# Reading a minibinder's interface with a Eubacterium phosphoesterase

A phenylalanine sits beside a tyrosine in a loop of the target, a phosphoesterase from Eubacterium, with positively charged arginines nearby.

Target sequence: MKERGDNMRILVISDSHGQLGNLNEILKEAGKVDRVIHLGDAVGQDEEIREMCGCPVTIVRGNCDFYSKNELVEIVEEENVKIFATHGHRFNVEYSVNDLCNAAREEGCSVALYGHTHVPDVSYCKDVLVMNPGSISRPRQASGRPTYGIVTIGSNGEARADTYSL

The starting design is a helical minibinder of 78 residues: QPAPEQLREFRDMIRFLIDQNHDYLRGLRSPEEALEAFREIFRESLERALPEYRDVFRDINREYGEELFREEIERLFQ

Modelled complex:
């Protein structure tokens, strides 16, 4: 039961690759969220994703989205926290988050979100909170479970990121 | 010469299309038949891609396409 100091909650998903079968369960587990960010490789299912989520949705272009006019990078600002959202394929995230981190800092972002690797991760690079939600359909980590992320922004403007398995 | 990023994206398109057509291509009698089928799949898909991919990828395809198609199709059969 939420009463005072409700946090801003952002559902972060990625790399659905044409398979949205887990999305309804993820939405139920996440509960009330204020918006959704899909980090790319939605491969033509943008409108279906928007309809299923029923809240504001930001979708960026991944390396497999050859027909999409979405942006490669979106800057999402909530509660004075700037979030650098990208698929990551143009920032060499397979090898390191350094380029992503530097780009996020140049834009004044304290949070950077990436996908592409299909492996969930939460870390810090300098003062930037970095999260990969993994894939909701094609996980590559050892557990083999689909994953998603939640970015929580408190009334004090501090952000945290957590990943979850189905 | 294409930028390294553009060559990576070209190879990404090849891998994406092989994944989308995996069972079909794998079910053909030989890598050579799969390569022949893949040339048409790639050509048709490239015509539907955004102009920014289409023009660059046509140039890359002319120079590198056969080599890269063969590499990726042979990997499918290994």
């Amino acid at each position: 039961m939420k009463e005072r100091g409700d946090n801003m909650r952002i559902l972060v998903i990625s790399d659905s690759h044409g398979q949205l079968g887990n999305l309804n369960e993820i939405l139920k587990e996440a509960g009330k969220v204020d918006r959704v960010i899909h980090l790319g490789d939605a491969v033509g299912q943008d409108e279906e994703i928007r309809e299923m989520c029923g809240c504001p949705v930001t979708i960026v272009r991944g390396n497999c989205d050859f027909y999409s006019k979405n942006e490669l990078v979106e800057i999402v600002e909530e509660e004075n926290v700037k979030i650098f959202a990208t698929h990551g394929h143009r920032f060499n995230v397979e090898y390191s988050v350094n380029d992503l981190c530097n780009a996020a800092r140049e834009e004044g972002c304290s949070v950077a979100l990436y996908g592409h690797t299909h492996v969930p991760d939460v870390s810090y690079c300098k003062d930037v909170l970095v999260m990969n939600p993994g894939s909701i359909s094609r996980p590559r980590q050892a557990s083999g479970r689909p994953t998603y992320g939640i970015v929580t922004i408190g009334s004090n403007g501090e952000a945290r990121a957590d990943t979850y398995s189905l | 010469q294409p930028a390294p990023e553009q060559l990576r994206e070209f190879r990404d398109m090849i891998r994406f299309l092989i994944d989308q057509n995996h069972d079909y291509l794998r079910g053909l009698r030989s890598p050579e038949e799969a390569l022949e089928a893949f040339r048409e799949i790639f050509r048709e898909s490239l015509e539907r891609a955004l102009p920014e991919y289409r023009d660059v990828f046509r140039d890359i395809n002319r120079e590198y396409g056969e080599e890269l198609f063969r590499e990726e199709i042979e990997r499918l059969f290994q």

All structures and binding changes here come from computation, with no laboratory measurement. Each design is built from and compared with the reference, the best design so far, and its mutations carry forward only if it becomes the reference. Residues belong to the binder unless marked as the target's.

## Glu9→Tyr and Met13→Ala

Do Glu9→Tyr and Met13→Ala make a better predicted binder? No, a worse one. Helix 1 loses a negative charge and a long nonpolar side chain. Neither this design nor the start docks reliably, so contacts cannot explain the decline.

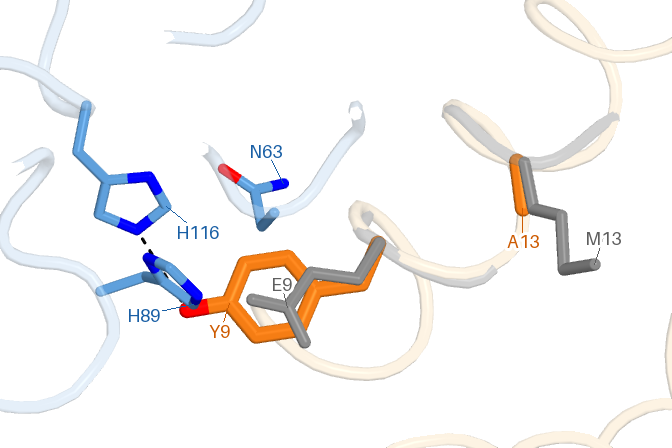
Glu9→Tyr and Met13→Ala near target Asn63, His89 and His116, with the old binder laid onto the new pose, old side chains gray, new ones orange and target residues blue. These views use one predicted model apiece and draw its polar contacts as dashes; a bond that most other predictions lack is treated as absent in the text.

## Glu5→Gln and Leu50→Val

Where does the Glu5→Gln, Leu50→Val design land in predicted binding? Far above the reference, which it replaces. A defined pose emerges: Gln5 in helix 1 hydrogen-bonds to the backbone of target His89, while loop residue Val50 rests against target Tyr67 and forms a backbone-to-backbone hydrogen bond with target Phe66. Either mutation could be responsible.

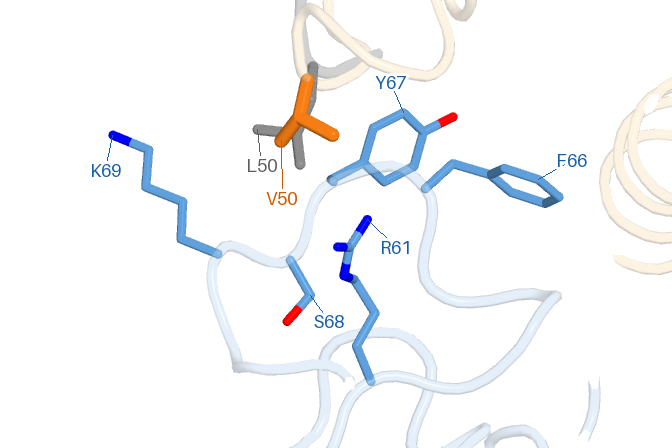
Leu50→Val beside target Arg61, Phe66 and Tyr67.

## Met13→Val and Arg48→Leu

In modelled binding, is Met13→Val with Arg48→Leu an improvement or a regression? A large regression. In the reference, Met13 lies against target Phe66, and Arg48 in helix 2 against target Tyr67. The shorter, branched replacements may fail to reach those rings, and the pose becomes uncertain.

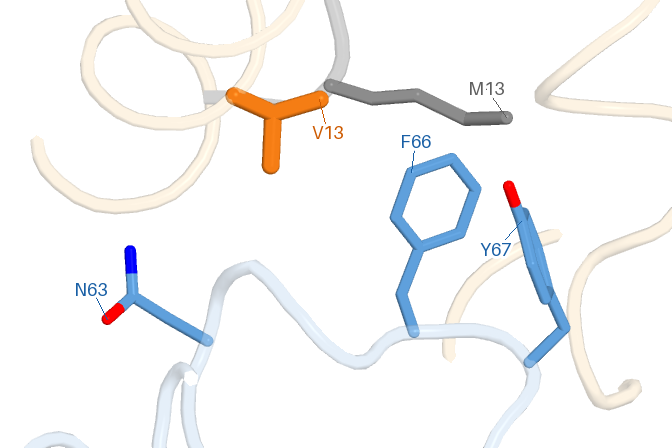
Met13→Val near target Asn63, Phe66 and Tyr67.

## Met13→Phe and Arg48→Trp

True or false: Met13→Phe with Arg48→Trp is predicted to outperform the reference? False, it falls far short. Phe13 still meets target Phe66, and Trp48 still meets target Tyr67, so the contacts leave the loss unexplained.

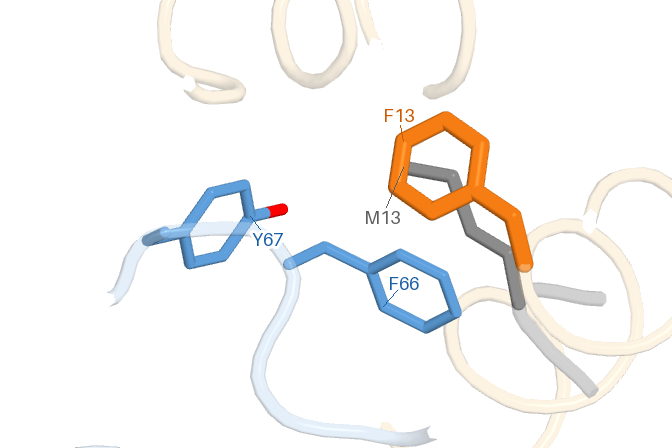
Met13→Phe beside target Phe66 and Tyr67.

## Ala49→Ile and Val50→Ala

Up, down or flat: expected binding after Ala49→Ile and Val50→Ala? Sharply down, with no dependable pose. Ala49 only grazes target Phe66 and Tyr67, whereas Val50 packs against the tyrosine. Shifting bulk from position 50 to 49 may unseat the binder's loop.

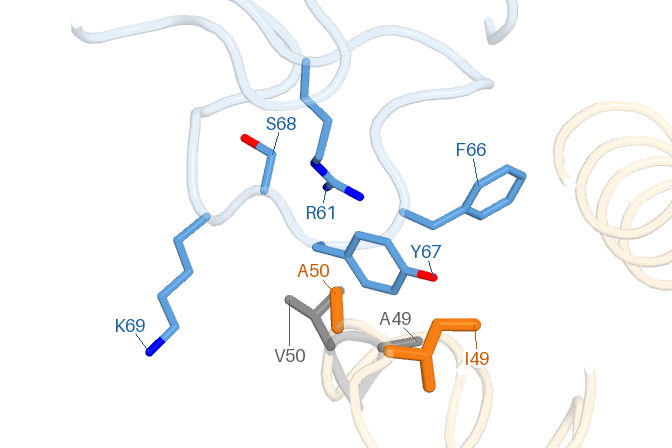
Val50→Ala and Ala49→Ile near target Arg61, Phe66 and Tyr67.

## Met13→Phe and Ala49→Leu

Do Met13→Phe and Ala49→Leu make a better binder? No, the prediction is a much worse one. Phe13 keeps contact with target Phe66, and Leu49 presses on target Phe66 and Tyr67. However, Asp19 loses its salt bridge to target Arg138, Val50 its backbone bond to target Phe66, and Tyr53 its hydrogen bond to target Arg61. The added bulk may push the binder out of register.

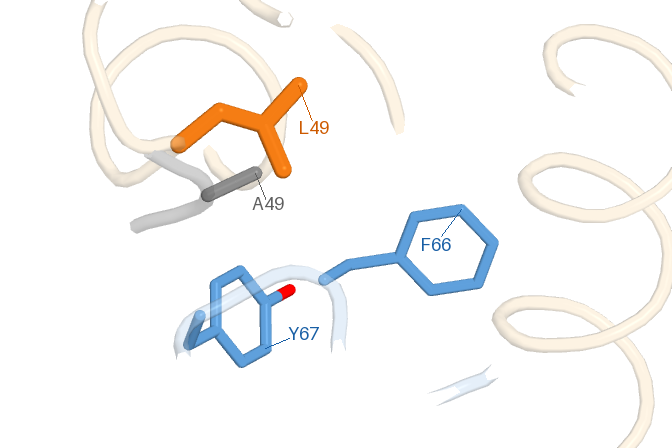
Ala49→Leu beside target Phe66 and Tyr67.

## Val50→Tyr and Tyr53→Trp

Where does the prediction place Val50→Tyr with Tyr53→Trp? Far below the reference, without a settled pose. Tyr53 in helix 3 lies against target Arg61 and Phe66 and hydrogen-bonds to the arginine. Tryptophan lacks its hydroxyl, and a ring at position 50 may crowd target Tyr67.

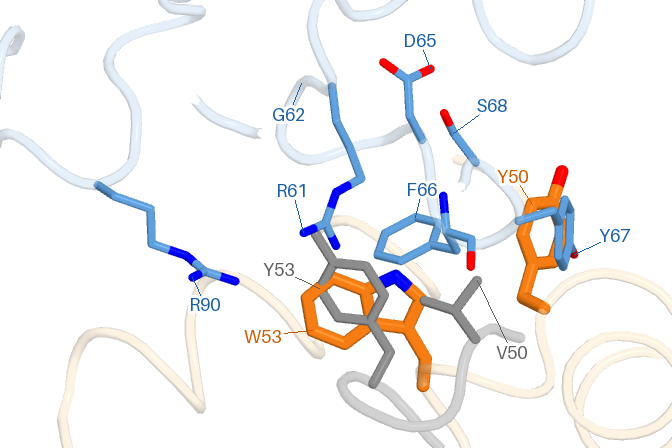
Tyr53→Trp and Val50→Tyr, laid onto the reference pose, near target Arg61, Phe66 and Tyr67.

## Met13→Ala and Phe57→Trp

Is Met13→Ala with Phe57→Trp a computed improvement or a regression? A severe regression, with uncertain docking. Met13 and Phe57, from helices 1 and 3, both touch target Phe66 in the reference. Shrinking one and enlarging the other plausibly distorts the pocket for that ring.

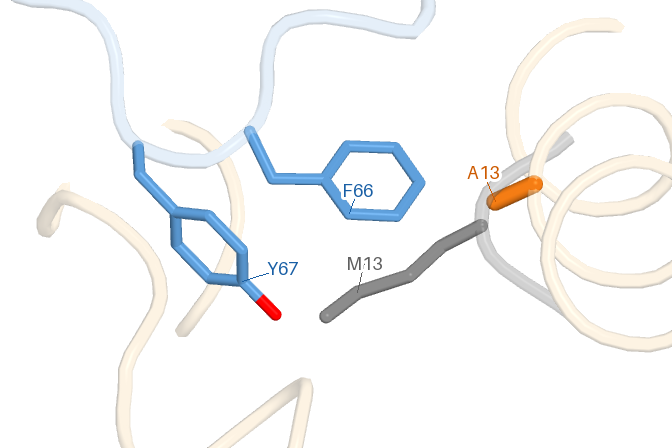
Met13→Ala beside target Phe66 and Tyr67.

## Glu9→Asp and Glu52→Leu

True or false: Glu9→Asp with Glu52→Leu is expected to beat the reference? False, they roughly tie, and the reference stays. Asp9 preserves the salt bridge to target Arg90. Leu52 in helix 3 gives up bridges to target Arg61 and Arg90 and merely brushes the former, suggesting that this charge is dispensable here.

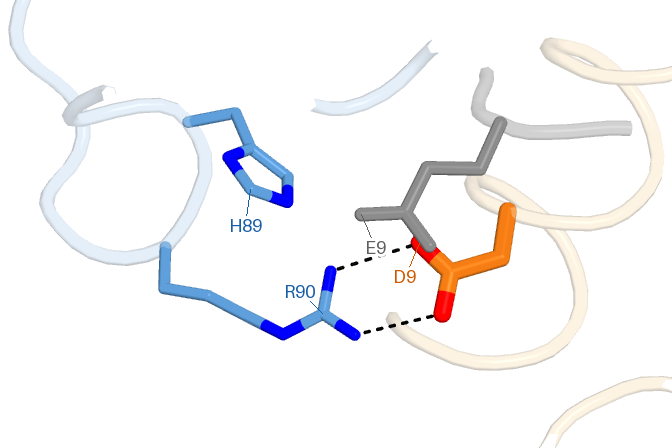
Glu9→Asp near target His89 and Arg90.

## Ala49→Ile and Tyr53→His

Is predicted binding up, down or flat after Ala49→Ile and Tyr53→His? Far down. Ile49 gains firmer contact with target Tyr67, but His53 loses the hydrogen bond to target Arg61 and only skims target Arg61, Phe66 and Arg90. The smaller ring may fill this space poorly.

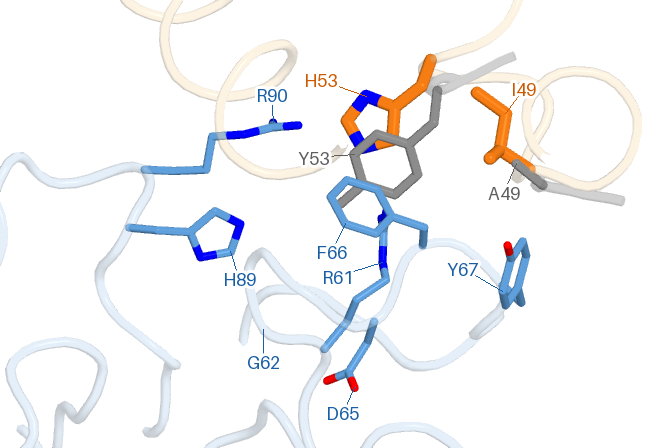
Tyr53→His and Ala49→Ile near target Arg61, Phe66, Tyr67 and Arg90.

## Phe16→Tyr and Arg48→Met

Do Phe16→Tyr and Arg48→Met improve modelled binding? No, they weaken it greatly, leaving no reliable pose. Phe16 in helix 1 nestles against target Val43 and Phe66, a nonpolar setting where a hydroxyl may be costly. Replacing Arg48 beside target Tyr67 could also matter.

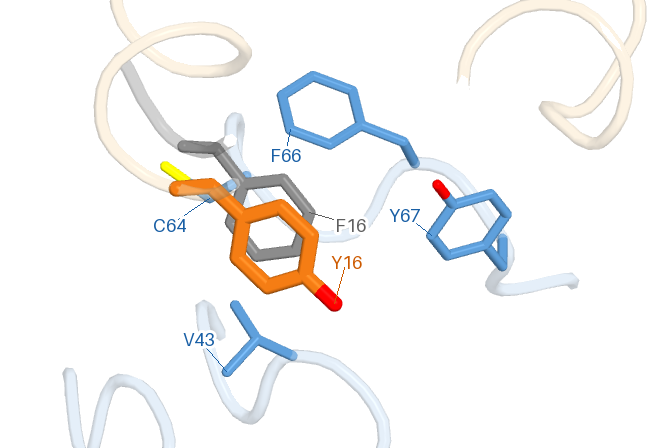
Phe16→Tyr near target Val43, Cys64 and Phe66.

## Ala49→Val and Val50→Ile

Where does the Ala49→Val, Val50→Ile design land in computed binding? Above the reference, and both mutations carry forward. Val49 turns a glancing contact with target Tyr67 into packing. Ile50 keeps the backbone bond and extends its packing from target Tyr67 to target Arg61 and Phe66. Modest growth appears to fill space without displacing the loop.

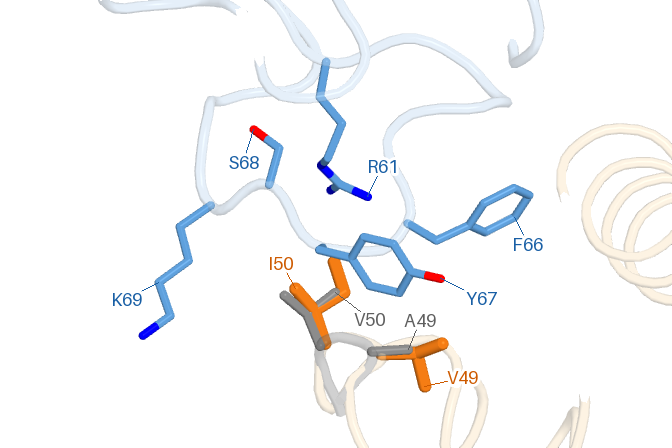
Val50→Ile and Ala49→Val beside target Arg61, Phe66 and Tyr67.

## Gln5→Glu and Asp12→Thr

For predicted binding, is Gln5→Glu with Asp12→Thr an improvement or a regression? A regression. Gln5 by now only brushes target Arg90, and Glu5 makes no lasting contact. In helix 1, Thr12 trades a hydrogen bond to target Asn63 for packing on target Phe66. That trade may be unfavorable, even though Tyr53 gains a hydrogen bond to target Arg90.

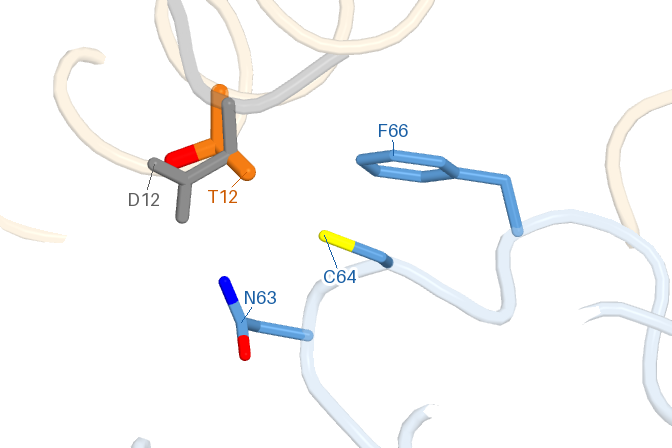
Asp12→Thr near target Asn63, Cys64 and Phe66.

## Glu9→Lys and Arg48→Gln

True or false: Glu9→Lys with Arg48→Gln would surpass the reference in modelled binding? False, it trails badly and its placement is unclear. Lysine puts a positive charge where Glu9 pairs with target Arg90, probably causing repulsion. Glutamine may also cover target Tyr67 less well than Arg48.

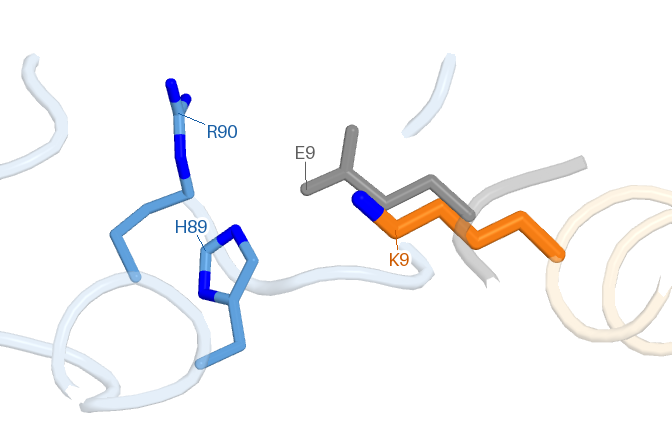
Glu9→Lys near target His89 and Arg90.

## Asp12→Asn and Ser45→Asp

Up, down or flat: computed binding after Asp12→Asn and Ser45→Asp? Steeply down, with the pose unresolved. Neutral asparagine may be a weaker hydrogen-bond partner for target Asn63. Alternatively, a charge may be unwelcome where Ser45 in helix 2 lightly touches target Tyr67.

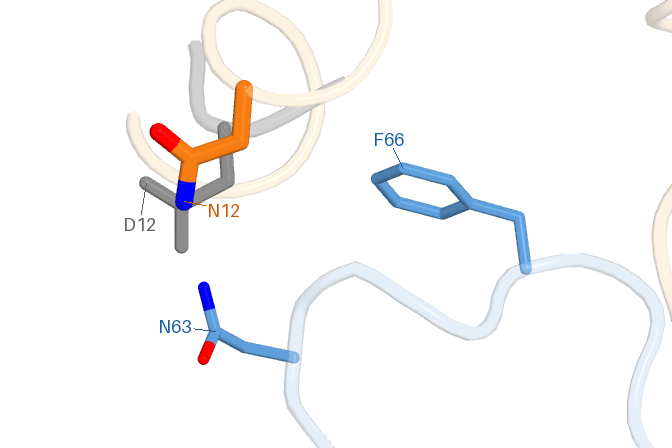
Asp12→Asn near target Asn63 and Phe66.

## Glu9→Asp and Ile50→Val

Do Glu9→Asp and Ile50→Val make a better predicted binder? No, a far worse one. Asp9 loses the salt bridge to target Arg90, and Val50 keeps its backbone bond but no longer reaches target Arg61. Both residues appear in the earlier tied design, where Asp9 holds its bridge, so the cost of shortening them seems to depend on the surrounding sequence.

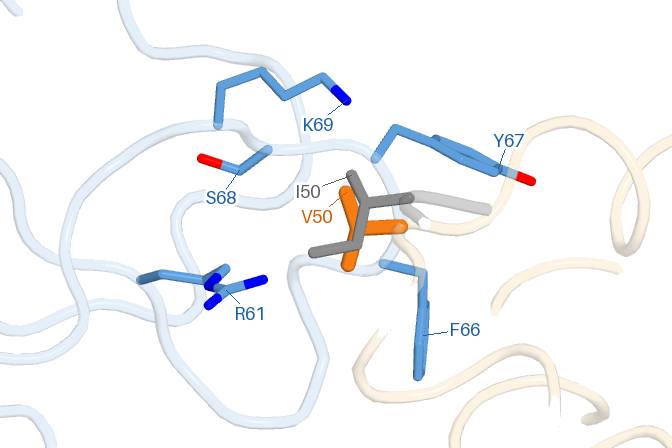
Ile50→Val beside target Arg61, Phe66 and Tyr67.

## Glu9→Arg and Phe16→Trp

Where is Glu9→Arg with Phe16→Trp expected to land? Far below the reference, with no trustworthy pose. Arginine replaces the acidic partner of target Arg90 with a like charge, while tryptophan may overfill the space by target Val43 and Phe66. Their effects cannot be separated.

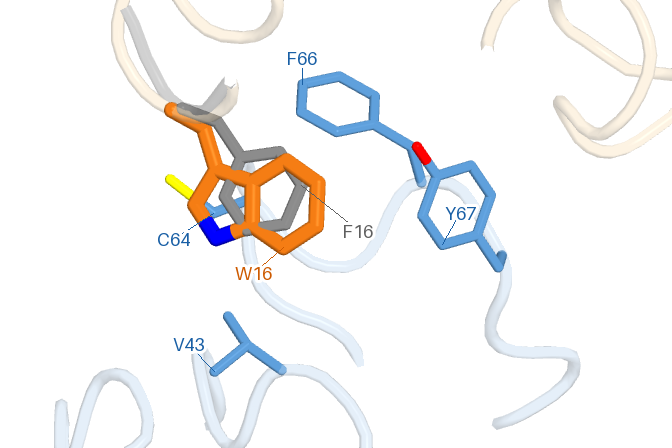
Phe16→Trp, laid onto the reference pose, near target Val43, Cys64 and Phe66.

## Gln5→Trp and Leu76→Phe

In predicted binding, is Gln5→Trp with Leu76→Phe an improvement or a regression? An improvement, making it the new reference. Trp5 lies against target Arg90, which Gln5 hardly reaches, possibly adding a cation–π interaction. Glu9 also gains packing on that arginine, and Ile50 on target Ser68. Position 76 in helix 3 has no steady contact before or after, though an indirect contribution remains possible.

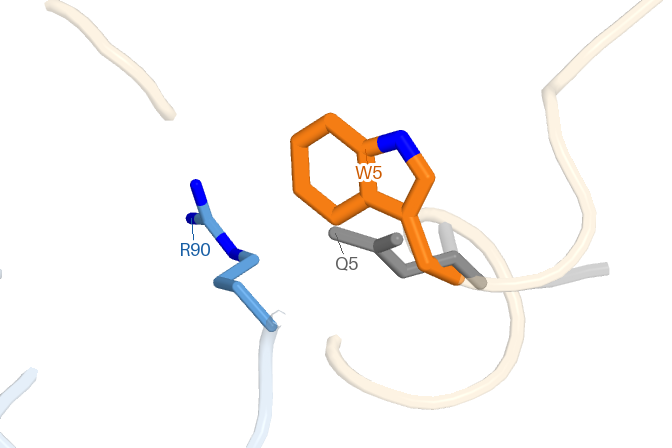
Gln5→Trp beside target Arg90.

## Glu5→Trp, Ala49→Val, Leu50→Ile and Leu76→Phe

These mutations separate the overall best design from the start. Its modelled interface is confident, and its predicted binding is far better.

Final sequence: QPAPWQLREFRDMIRFLIDQNHDYLRGLRSPEEALEAFREIFRESLERVIPEYRDVFRDINREYGEELFREEIERFFQ

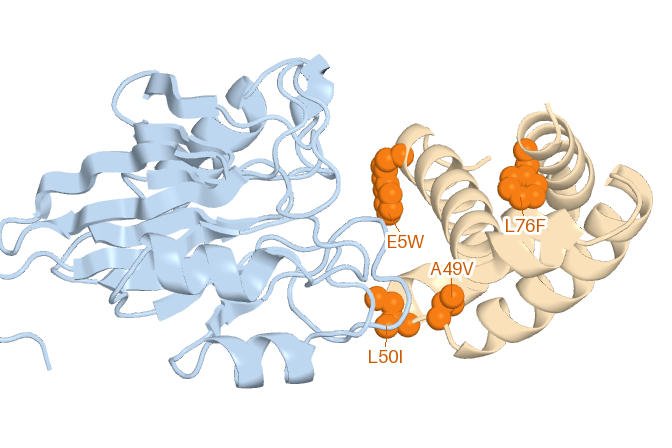
The whole final complex, with the target pale blue, the binder pale orange and side chains that differ from the start as orange spheres.

## What this target wants

The predictions favor a fitted hydrophobic pocket for target Phe66, built from Met13, Phe16, Tyr53 and Phe57. Against target Tyr67 they favor Arg48 and the compact, branched pair Val49 and Ile50, with the backbone of position 50 hydrogen-bonded to target Phe66.

Around this core, the favored design offers acids: Glu9 for target Arg90, Asp12 for target Asn63 and Asp19 for target Arg138. Trp5 adds an aromatic face against target Arg90. Glu52 pairs with target Arg61 and Arg90 but appears replaceable.

The predictions argue against a positive charge at position 9, replacing Asp12 or Arg48, resizing the pocket residues, and alanine or tyrosine at position 50. Because the mutations come in pairs, each warning about a single position remains an inference.